The target is a DUF4303 domain-containing protein from Paenibacillus.

Target sequence: MKPTQEIEALTAEIADVARTSFRTLFENGERYYYCTLFTTGEGHAPSISAWSWEALEREAARQGEESGTPGSTIAELIKWSYADSPYCCFRDENFDDVKQLFMEVLPLRNLKLTNGIVNLIRG

Starting minibinder: MWRIAVFIAEDEDGDRYLVVRIIRDDDGEVSVDEESSRLPDDMEDLEEALELMAELFVRVVLLLQ

Computed backbone of the complex, before any changes:
């Protein structure tokens, strides 16, 4: 099978899962200014995260109270951080099938050139 | 090791951006590469925006493999 077909199928599955997950999150009525697909390395399926203005205000106030740092300062520090969001990895179980598809696609690419692939990426 | 985030962000003026951020962390030495593009003001279709995010995410992951 041509790699393009596998890539297109993976893309469609990620889009479908992300769409469902974000639509569910958005039903809480908050105003979202940030939504993301992210991963932390090779072979991991993406997860989603998001920030609403309401969630940012709540989290910044919480961290500010704990640290003694003004909430407005904390808000600027975490405003664009997917990992600091209370919505990080929302409905991550929805990505279980995507994880399987990633494993099927990625082992073919990693098989023969582990050191060479690392050097190419870094070089 | 690398980490990637592909996101849509809205600033205080309501302008929307599609952003790719690649973070490399080699034993505590962190570097960040970022590219952004302004989304059209009339892009109101959430499905289209999510499809762009997914497509870009996959392309970047494959490039870094």
């Amino acid at each position: 099978m041509k790699p393009t077909q596998e890539i297109e199928a993976l893309t469609a599955e990620i889009a479908d899962v992300a769409r469902t997950s974000f639509r569910t999150l958005f039903e809480n009525g908050e105003r979202y200014y940030y939504c993301t697909l992210f991963t932390t390395g090779e072979g991991h399926a993406p997860s989603i995260s998001a920030w609403s203005w309401e969630a940012l205000e709540r989290e910044a106030a919480r961290q500010g109270e704990e640290s003694g740092t003004p909430g407005s300062t904390i808000a600027e520090l975490i405003k664009w951080s997917y990992a600091d969001s209370p919505y990080c990895c929302f409905r991550d179980e929805n990505f279980d099938d995507v994880k399987q598809l990633f494993m099927e696609v990625l082992p073919l690419r990693n098989l023969k050139l582990t050191n060479g692939i690392v050097n190419l990426i870094r070089g | 090791m690398w980490r990637i985030a592909v996101f849509i962000a809205e600033d205080e003026d309501g302008d929307r951006y599609l952003v790719v951020r690649i973070i490399r962390d080699d034993d505590g030495e962190v570097s960040v590469d970022e590219e952004s593009s302004r989304l059209p003001d009339d892009m109101e279709d959430l499905e289209e925006a999510l499809e762009l995010m997914a497509e870009l995410f996959v392309r970047v992951v494959l490039l870094l493999q």

All structures and effects on binding here are computed predictions, not measurements.

## Step 1: I8L, E47D, E51L

Binder Ile8, in the first strand, makes a backbone hydrogen bond with target Cys35, while helical Glu47 and Glu51 form salt bridges with target Arg23 and Arg19, respectively. Relative to the start, these substitutions are likely beneficial for binding.

Leu8 adds packing against target Cys35, Asp47 keeps the Arg23 bridge, and Leu51 trades its bridge for contact with target Ala15. Extra nonpolar contact may outweigh the lost charge pair. All three carry forward as the running best.

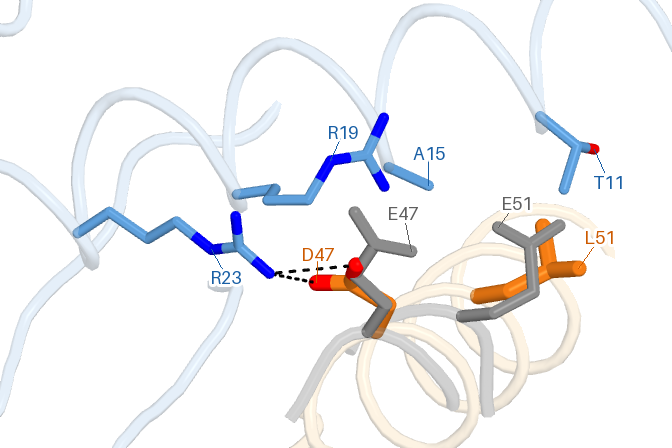
E47D and E51L near target Ala15, Arg19 and Arg23, with old side chains gray, new ones orange and target residues blue. Throughout, dashed lines are the polar contacts of just the one model drawn; only those that persist from model to model count as bonds in the text.

## Step 2: D47L, V61L

On the binder helix, Asp47 pairs with target Arg23, and Val61 touches target Phe102 and Leu106. The prediction is a worse binder.

Leu61 keeps the same partners. Leu47 still lies against target Arg19 but cannot form a salt bridge, which is the likelier cost.

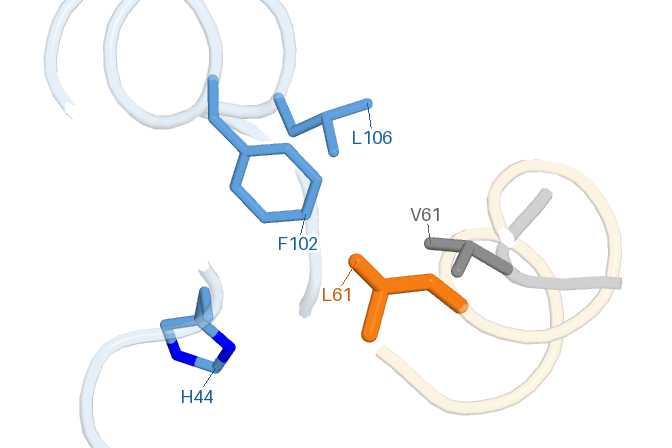
V61L beside target Phe102 and Leu106.

## Step 3: E12D, L64F

Binder Glu12, in a loop, forms a salt bridge with target Lys79, and helical Leu64 rests on target Leu113. Following these substitutions, the binder is expected to bind about as strongly as before.

Asp12 only grazes target Lys79 and Trp53, while Phe64 adds target Leu111. Either both changes matter little or they cancel. Neither is kept.

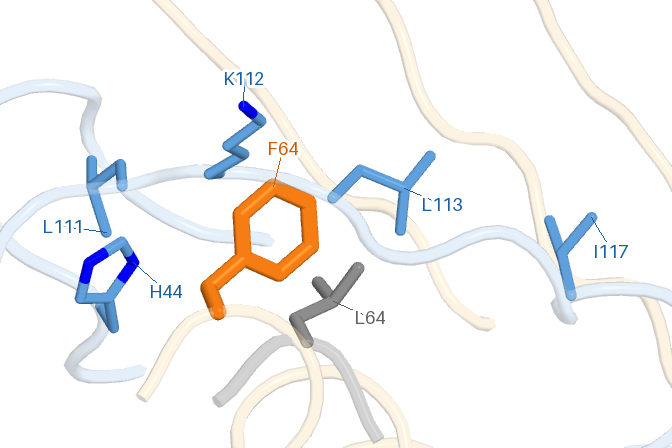
L64F near target Leu111 and Leu113.

## Step 4: D33L, E35L

In the binder's third strand, Asp33 has no consistent partner and Glu35 touches target Ile121. The pair is likely neutral for binding, relative to the running best.

Leu33 reaches target Leu113 and Ile117, and Leu35 reaches Ile117 and Ile121. The added hydrophobic contact brings no clear benefit, suggesting that this patch is peripheral.

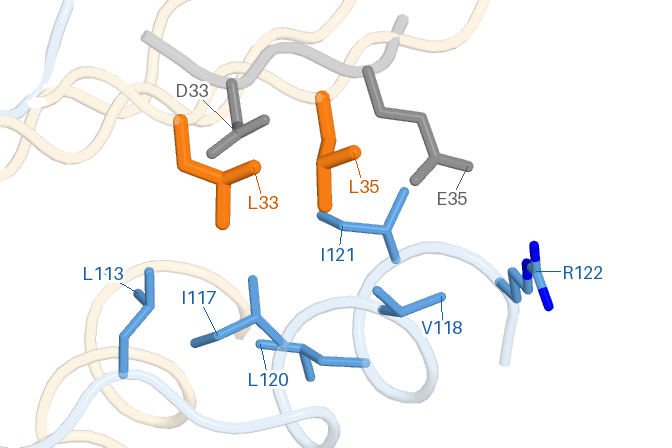
D33L and E35L facing target Leu113, Ile117 and Ile121.

## Step 5: L50R, L62R

Both are on the binder helix, where Leu50 sits against target Arg19 and Phe22, and Leu62 against target Ile7 and Leu106. The result is a much worse predicted binder.

Arg62 retains both partners, but Arg50 only brushes target Phe22 and Phe26, and binder Leu46 loses Phe26. Position 50 is the stronger suspect, since it puts positive charge into a partly nonpolar site beside target arginines.

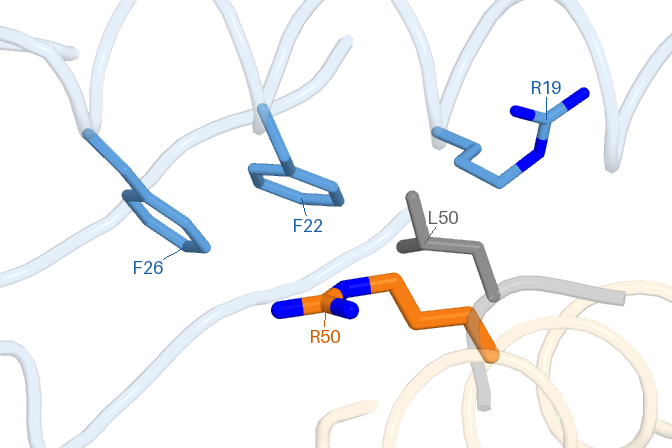
L50R among target Arg19, Phe22 and Phe26.

## Step 6: E34G, E35W, L63R

Binder Glu34 has no regular contact, its strand neighbor Glu35 touches target Ile121, and helical Leu63 touches target Leu120. Following these substitutions, the binder is predicted to bind more weakly.

None of the new residues holds a contact. Losing the nonpolar packing at 63 could matter, as could glycine loosening the strand.

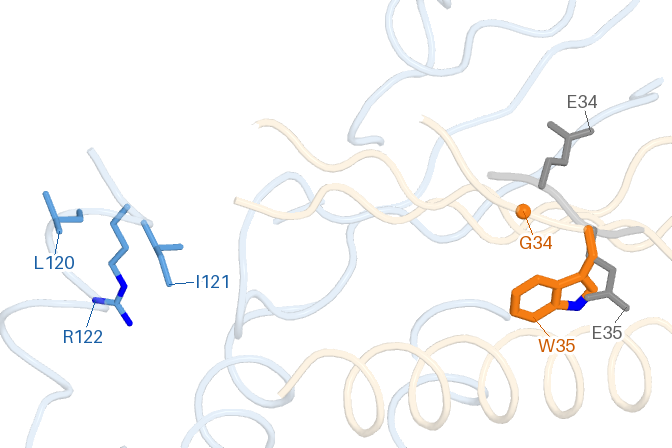
E34G and E35W near target Leu120, Ile121 and Arg122.

## Step 7: L8E, I22K, D47E

Binder Leu8 lies against target Cys35, second-strand Ile22 grazes target Ile117, and Asp47 pairs with target Arg23. Relative to the running best, this set is likely detrimental to binding.

Glu47 bridges both target Arg19 and Arg23, but Lys22 loses its contact. Glu8 keeps only its backbone bond, and binder Met53 also leaves target Cys35. Charging two hydrophobic positions probably costs more than the extra bridge returns.

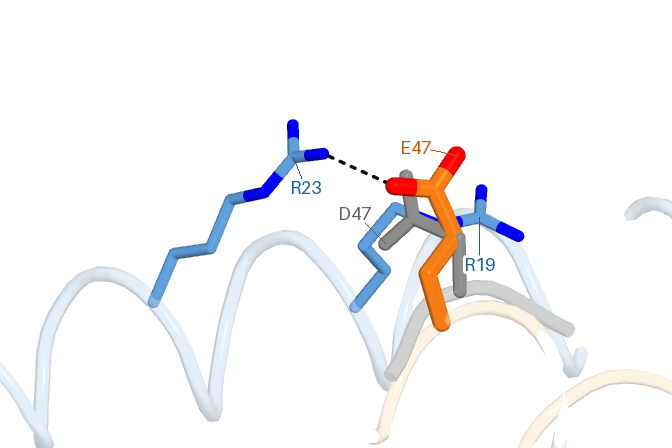
D47E with target Arg19 and Arg23, the old binder laid onto the new pose.

## Step 8: E35F, L64R

Binder Glu35 contacts target Ile121, and Leu64 contacts target Leu113. The prediction is essentially no change in binding.

Phe35 finds no stable partner, while Arg64 hydrogen-bonds to target His44. Both positions seem tolerant of quite different chemistry.

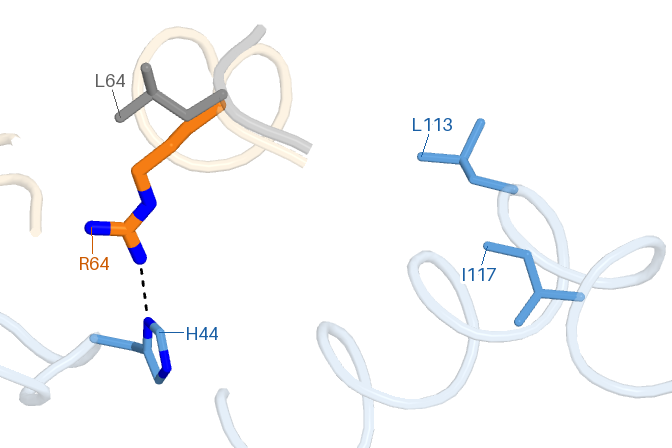
L64R near target His44 and Leu113.

## Step 9: L8F, I23F, L64I

Binder Leu8 packs against target Cys35, second-strand Ile23 has no lasting contact, and Leu64 meets target Leu113. Following these substitutions, the binder should bind about as strongly as before, by prediction.

Phe8 keeps the backbone bond but loses the packing. Phe23 skims target Tyr82, and Ile64 skims target Leu111 and Leu113. Several other contacts fade too, so the contacts do not explain the unchanged outcome.

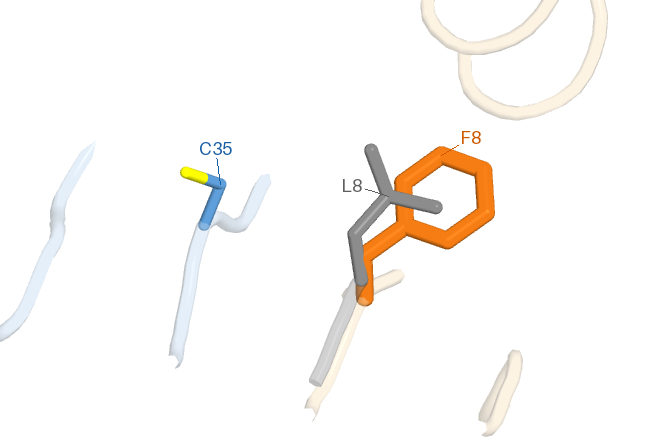
L8F beside target Cys35.

## Step 10: E12D, A54L

Binder Glu12 pairs with target Lys79, and mid-helix Ala54 nestles against target Thr11, Ile14 and Ala15. These substitutions are likely very detrimental to binding, relative to the running best.

Asp12 keeps the bridge here. Leu54 shifts to target Ala15, Ala18 and Leu37, while binder Asp47 and Leu50 lose packing with target Arg19. Since E12D was tolerated in step 3, I suspect leucine is too bulky and displaces the helix.

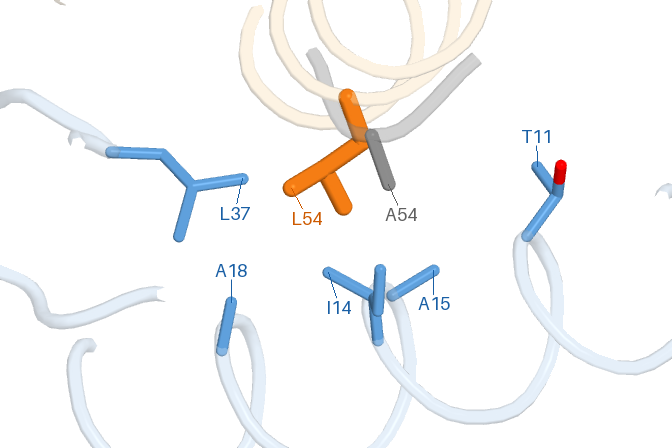
A54L among target Thr11, Ile14, Ala15, Ala18 and Leu37.

## Step 11: L8F, A54S

Binder Leu8 touches target Cys35, and Ala54 touches target Thr11, Ile14 and Ala15. This pair gives a worse predicted binder.

Phe8 again keeps only its backbone bond. Ser54 stays against target Ile14 and Ala15 and hydrogen-bonds to the Ala15 backbone. L8F was tolerated in step 9, so the hydroxyl may be a poor fit for this largely nonpolar spot.

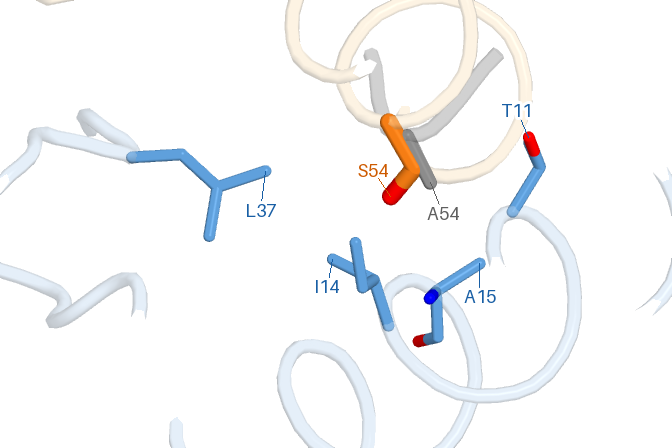
A54S beside target Ile14 and Ala15.

## Step 12: E12D, A54G, L64M

Binder Glu12 bridges to target Lys79, Ala54 sits on target Thr11, Ile14 and Ala15, and Leu64 meets target Leu113. Following these substitutions, the binder is expected to bind more weakly.

All three new residues make only glancing contacts. Glycine removes a packing methyl group and favors helices less. Taken with leucine and serine, this suggests position 54 needs a small, nonpolar side chain, though it never changes alone.

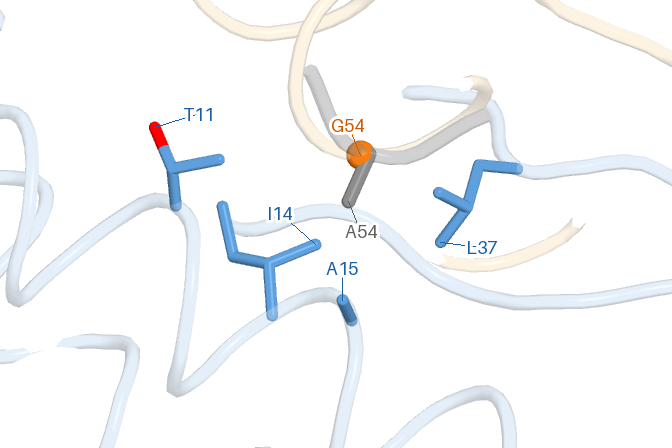
A54G near target Thr11, Ile14 and Leu37.

## Step 13: I4V, L50I

Binder Ile4, in the first strand, hydrogen-bonds through its backbone to target Thr39 and packs against it. Leu50 touches target Arg19 and Phe22. Relative to the running best, the pair is likely beneficial for binding.

Both new residues keep those contacts. Hydrogen bonds appear elsewhere, from binder Trp2, Arg21 and Asp47 to target His44, Trp80 and Arg19, respectively. Subtle reshaping may seat the binder better, and this becomes the running best.

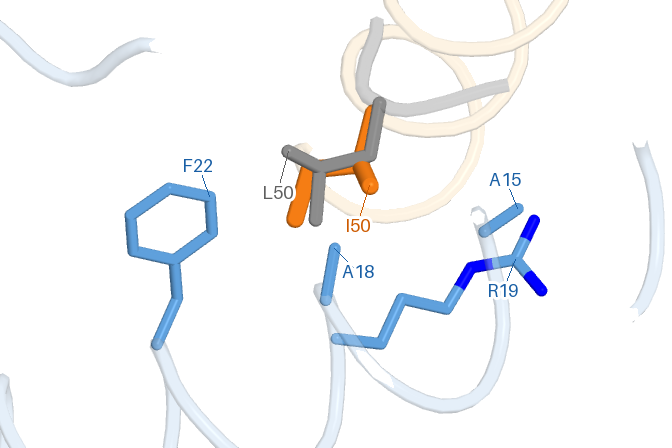
L50I beside target Arg19 and Phe22.

## Step 14: R3E, E10V

In the binder's first strand, Arg3 grazes target Thr39 and Tyr82, and Glu10 makes a backbone bond with target Tyr33. The prediction is a worse binder.

Glu3 contacts target Thr40 and hydrogen-bonds to Tyr82, and Val10 adds packing on target Tyr33. However, binder Trp2 loses target His44, and Val4 loses one bond to target Thr39. Disturbing this end of the strand may outweigh the local gains.

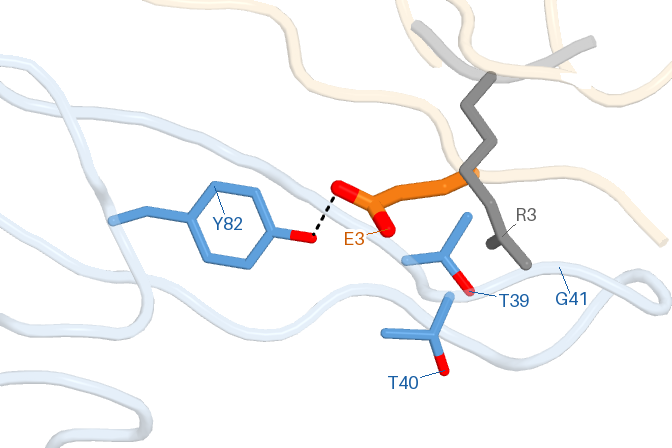
R3E near target Thr39, Thr40 and Tyr82.

## Step 15: V6A, L62R

The backbone of binder Val6 hydrogen-bonds to target Thr36 and Leu37, while Leu62 now only brushes target Leu106. Following these substitutions, the binder is predicted to bind more strongly.

Ala6 preserves both bonds, Arg62 lies along target Ile7 and Leu106, and binder Gln65 hydrogen-bonds to target His44, although the Trp2 and Arg21 bonds from step 13 disappear. Arginine's long aliphatic stem may supply packing while its charge stays exposed. Both substitutions join the running best, which points further to L50R as the problem in step 5.

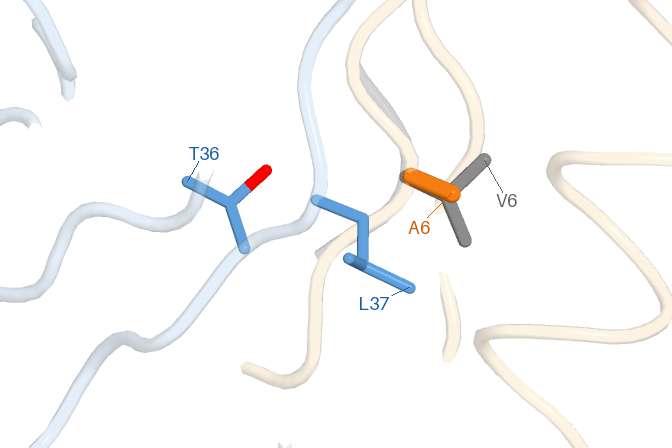
V6A alongside target Thr36 and Leu37.

## Step 16: A9V, E12M, F57W

Binder Ala9 touches target Trp80, and Glu12 grazes target Lys79. Helical Phe57 fits among target Leu37, Phe38, Thr39, Pro46 and Phe102. This set is likely detrimental to binding, relative to the running best.

Val9 adds target Tyr34, Met12 finds target Trp53, and Trp57 adds target Ile14. Meanwhile, binder Ala54 loses Ile14, and Gln65 loses its bond to target His44. The larger residues may crowd an already filled interface.

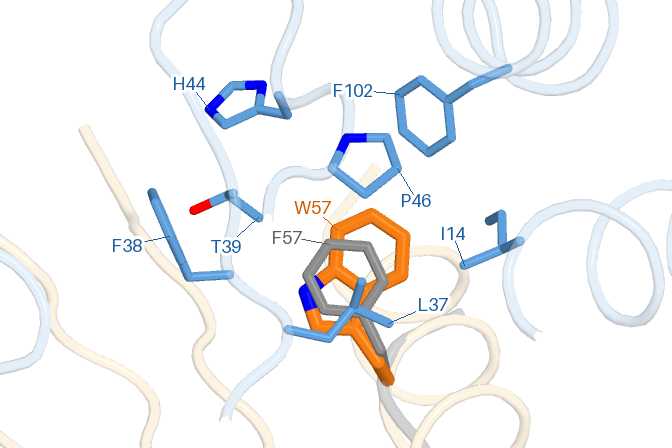
F57W among target Ile14, Leu37, Phe38, Thr39, Pro46 and Phe102.

## Step 17: I50M, E55S

On the binder helix, Ile50 contacts target Arg19, and Glu55 contacts target Thr11. The computed outcome is no real change in binding.

Met50 spreads across target Ala15, Ala18, Arg19 and Phe22, while Ser55 and binder Val58 draw away from target Thr11. Gains and losses may balance, and neither substitution is kept.

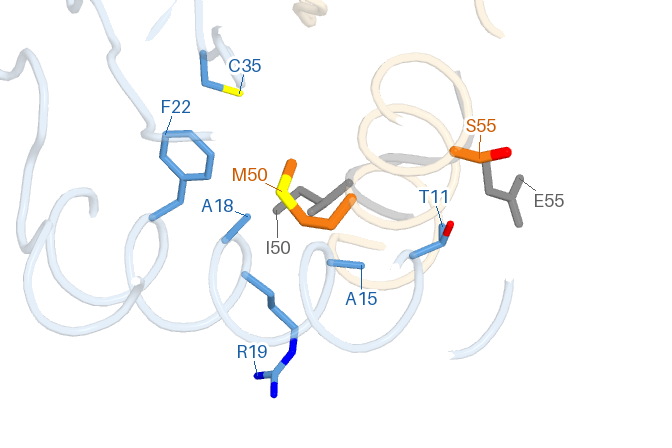
I50M and E55S near target Thr11, Ala15, Ala18, Arg19 and Phe22.

## Step 18: F7V, A9S

In the first strand, binder Phe7 covers target Tyr34 and Thr36, and Ala9 touches target Trp80. Following these substitutions, the binder is expected to bind far more weakly.

Val7 keeps both partners but offers less surface, and Ser9 only skims target Tyr33, Tyr34 and Trp80. This aromatic patch probably needs nonpolar cover, though the two effects cannot be separated.

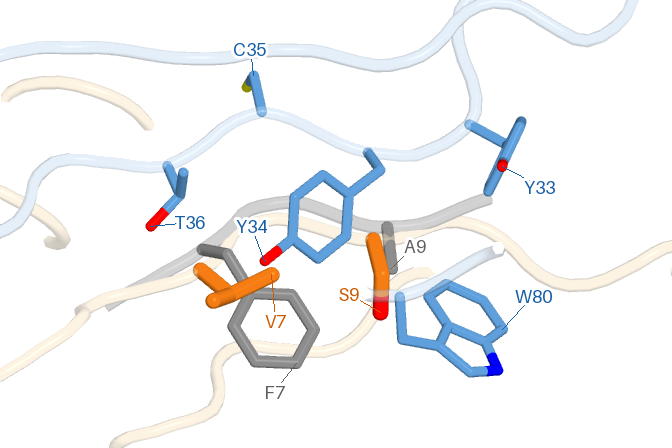
F7V and A9S near target Tyr34, Thr36 and Trp80.

## What this target wants

The best design comes from step 15. It carries I4V, V6A, I8L, E47D, L50I, E51L and L62R, and its predicted binding is far better than the start's.

Final sequence: MWRVAAFLAEDEDGDRYLVVRIIRDDDGEVSVDEESSRLPDDMEDLDEAILLMAELFVRVVRLLQ

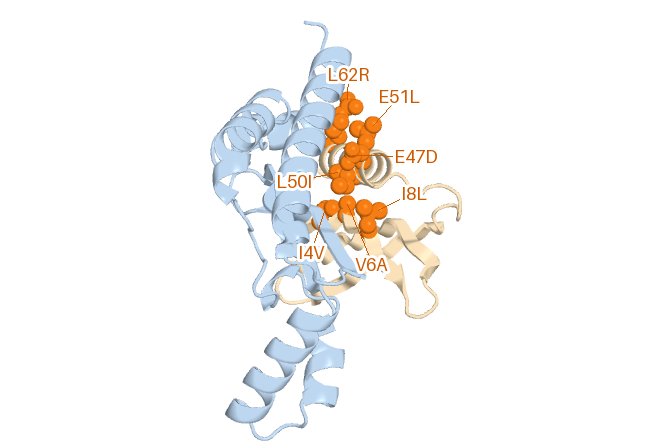
The final complex, with the target pale blue, the binder pale orange and side chains that differ from the start as orange spheres.

The predictions favor a strand and a helix working together. Binder positions 4, 6, 8 and 10 pair through their backbones with target Thr39, Leu37, Cys35 and Tyr33. Small side chains suit 4 and 6, and a hydrophobic one suits 8. Binder Phe7 and Ala9 cover the patch around target Tyr34 and Trp80.

On the binder helix, the predictions favor an acid at 47 facing target Arg23, a nonpolar residue at 50, alanine at 54 against target Ile14 and Ala15, and phenylalanine at 57 beside target Leu37 and Phe102. Leu51 and Arg62 belong to improved designs, while positions 33, 35 and 64 offer little predicted gain.

They argue against charge at binder positions 8 and 50, departing from alanine at 54, and shrinking Phe7 while making 9 polar. Each lesson is inferred from combined substitutions, and added contacts alone are an unreliable guide to predicted binding.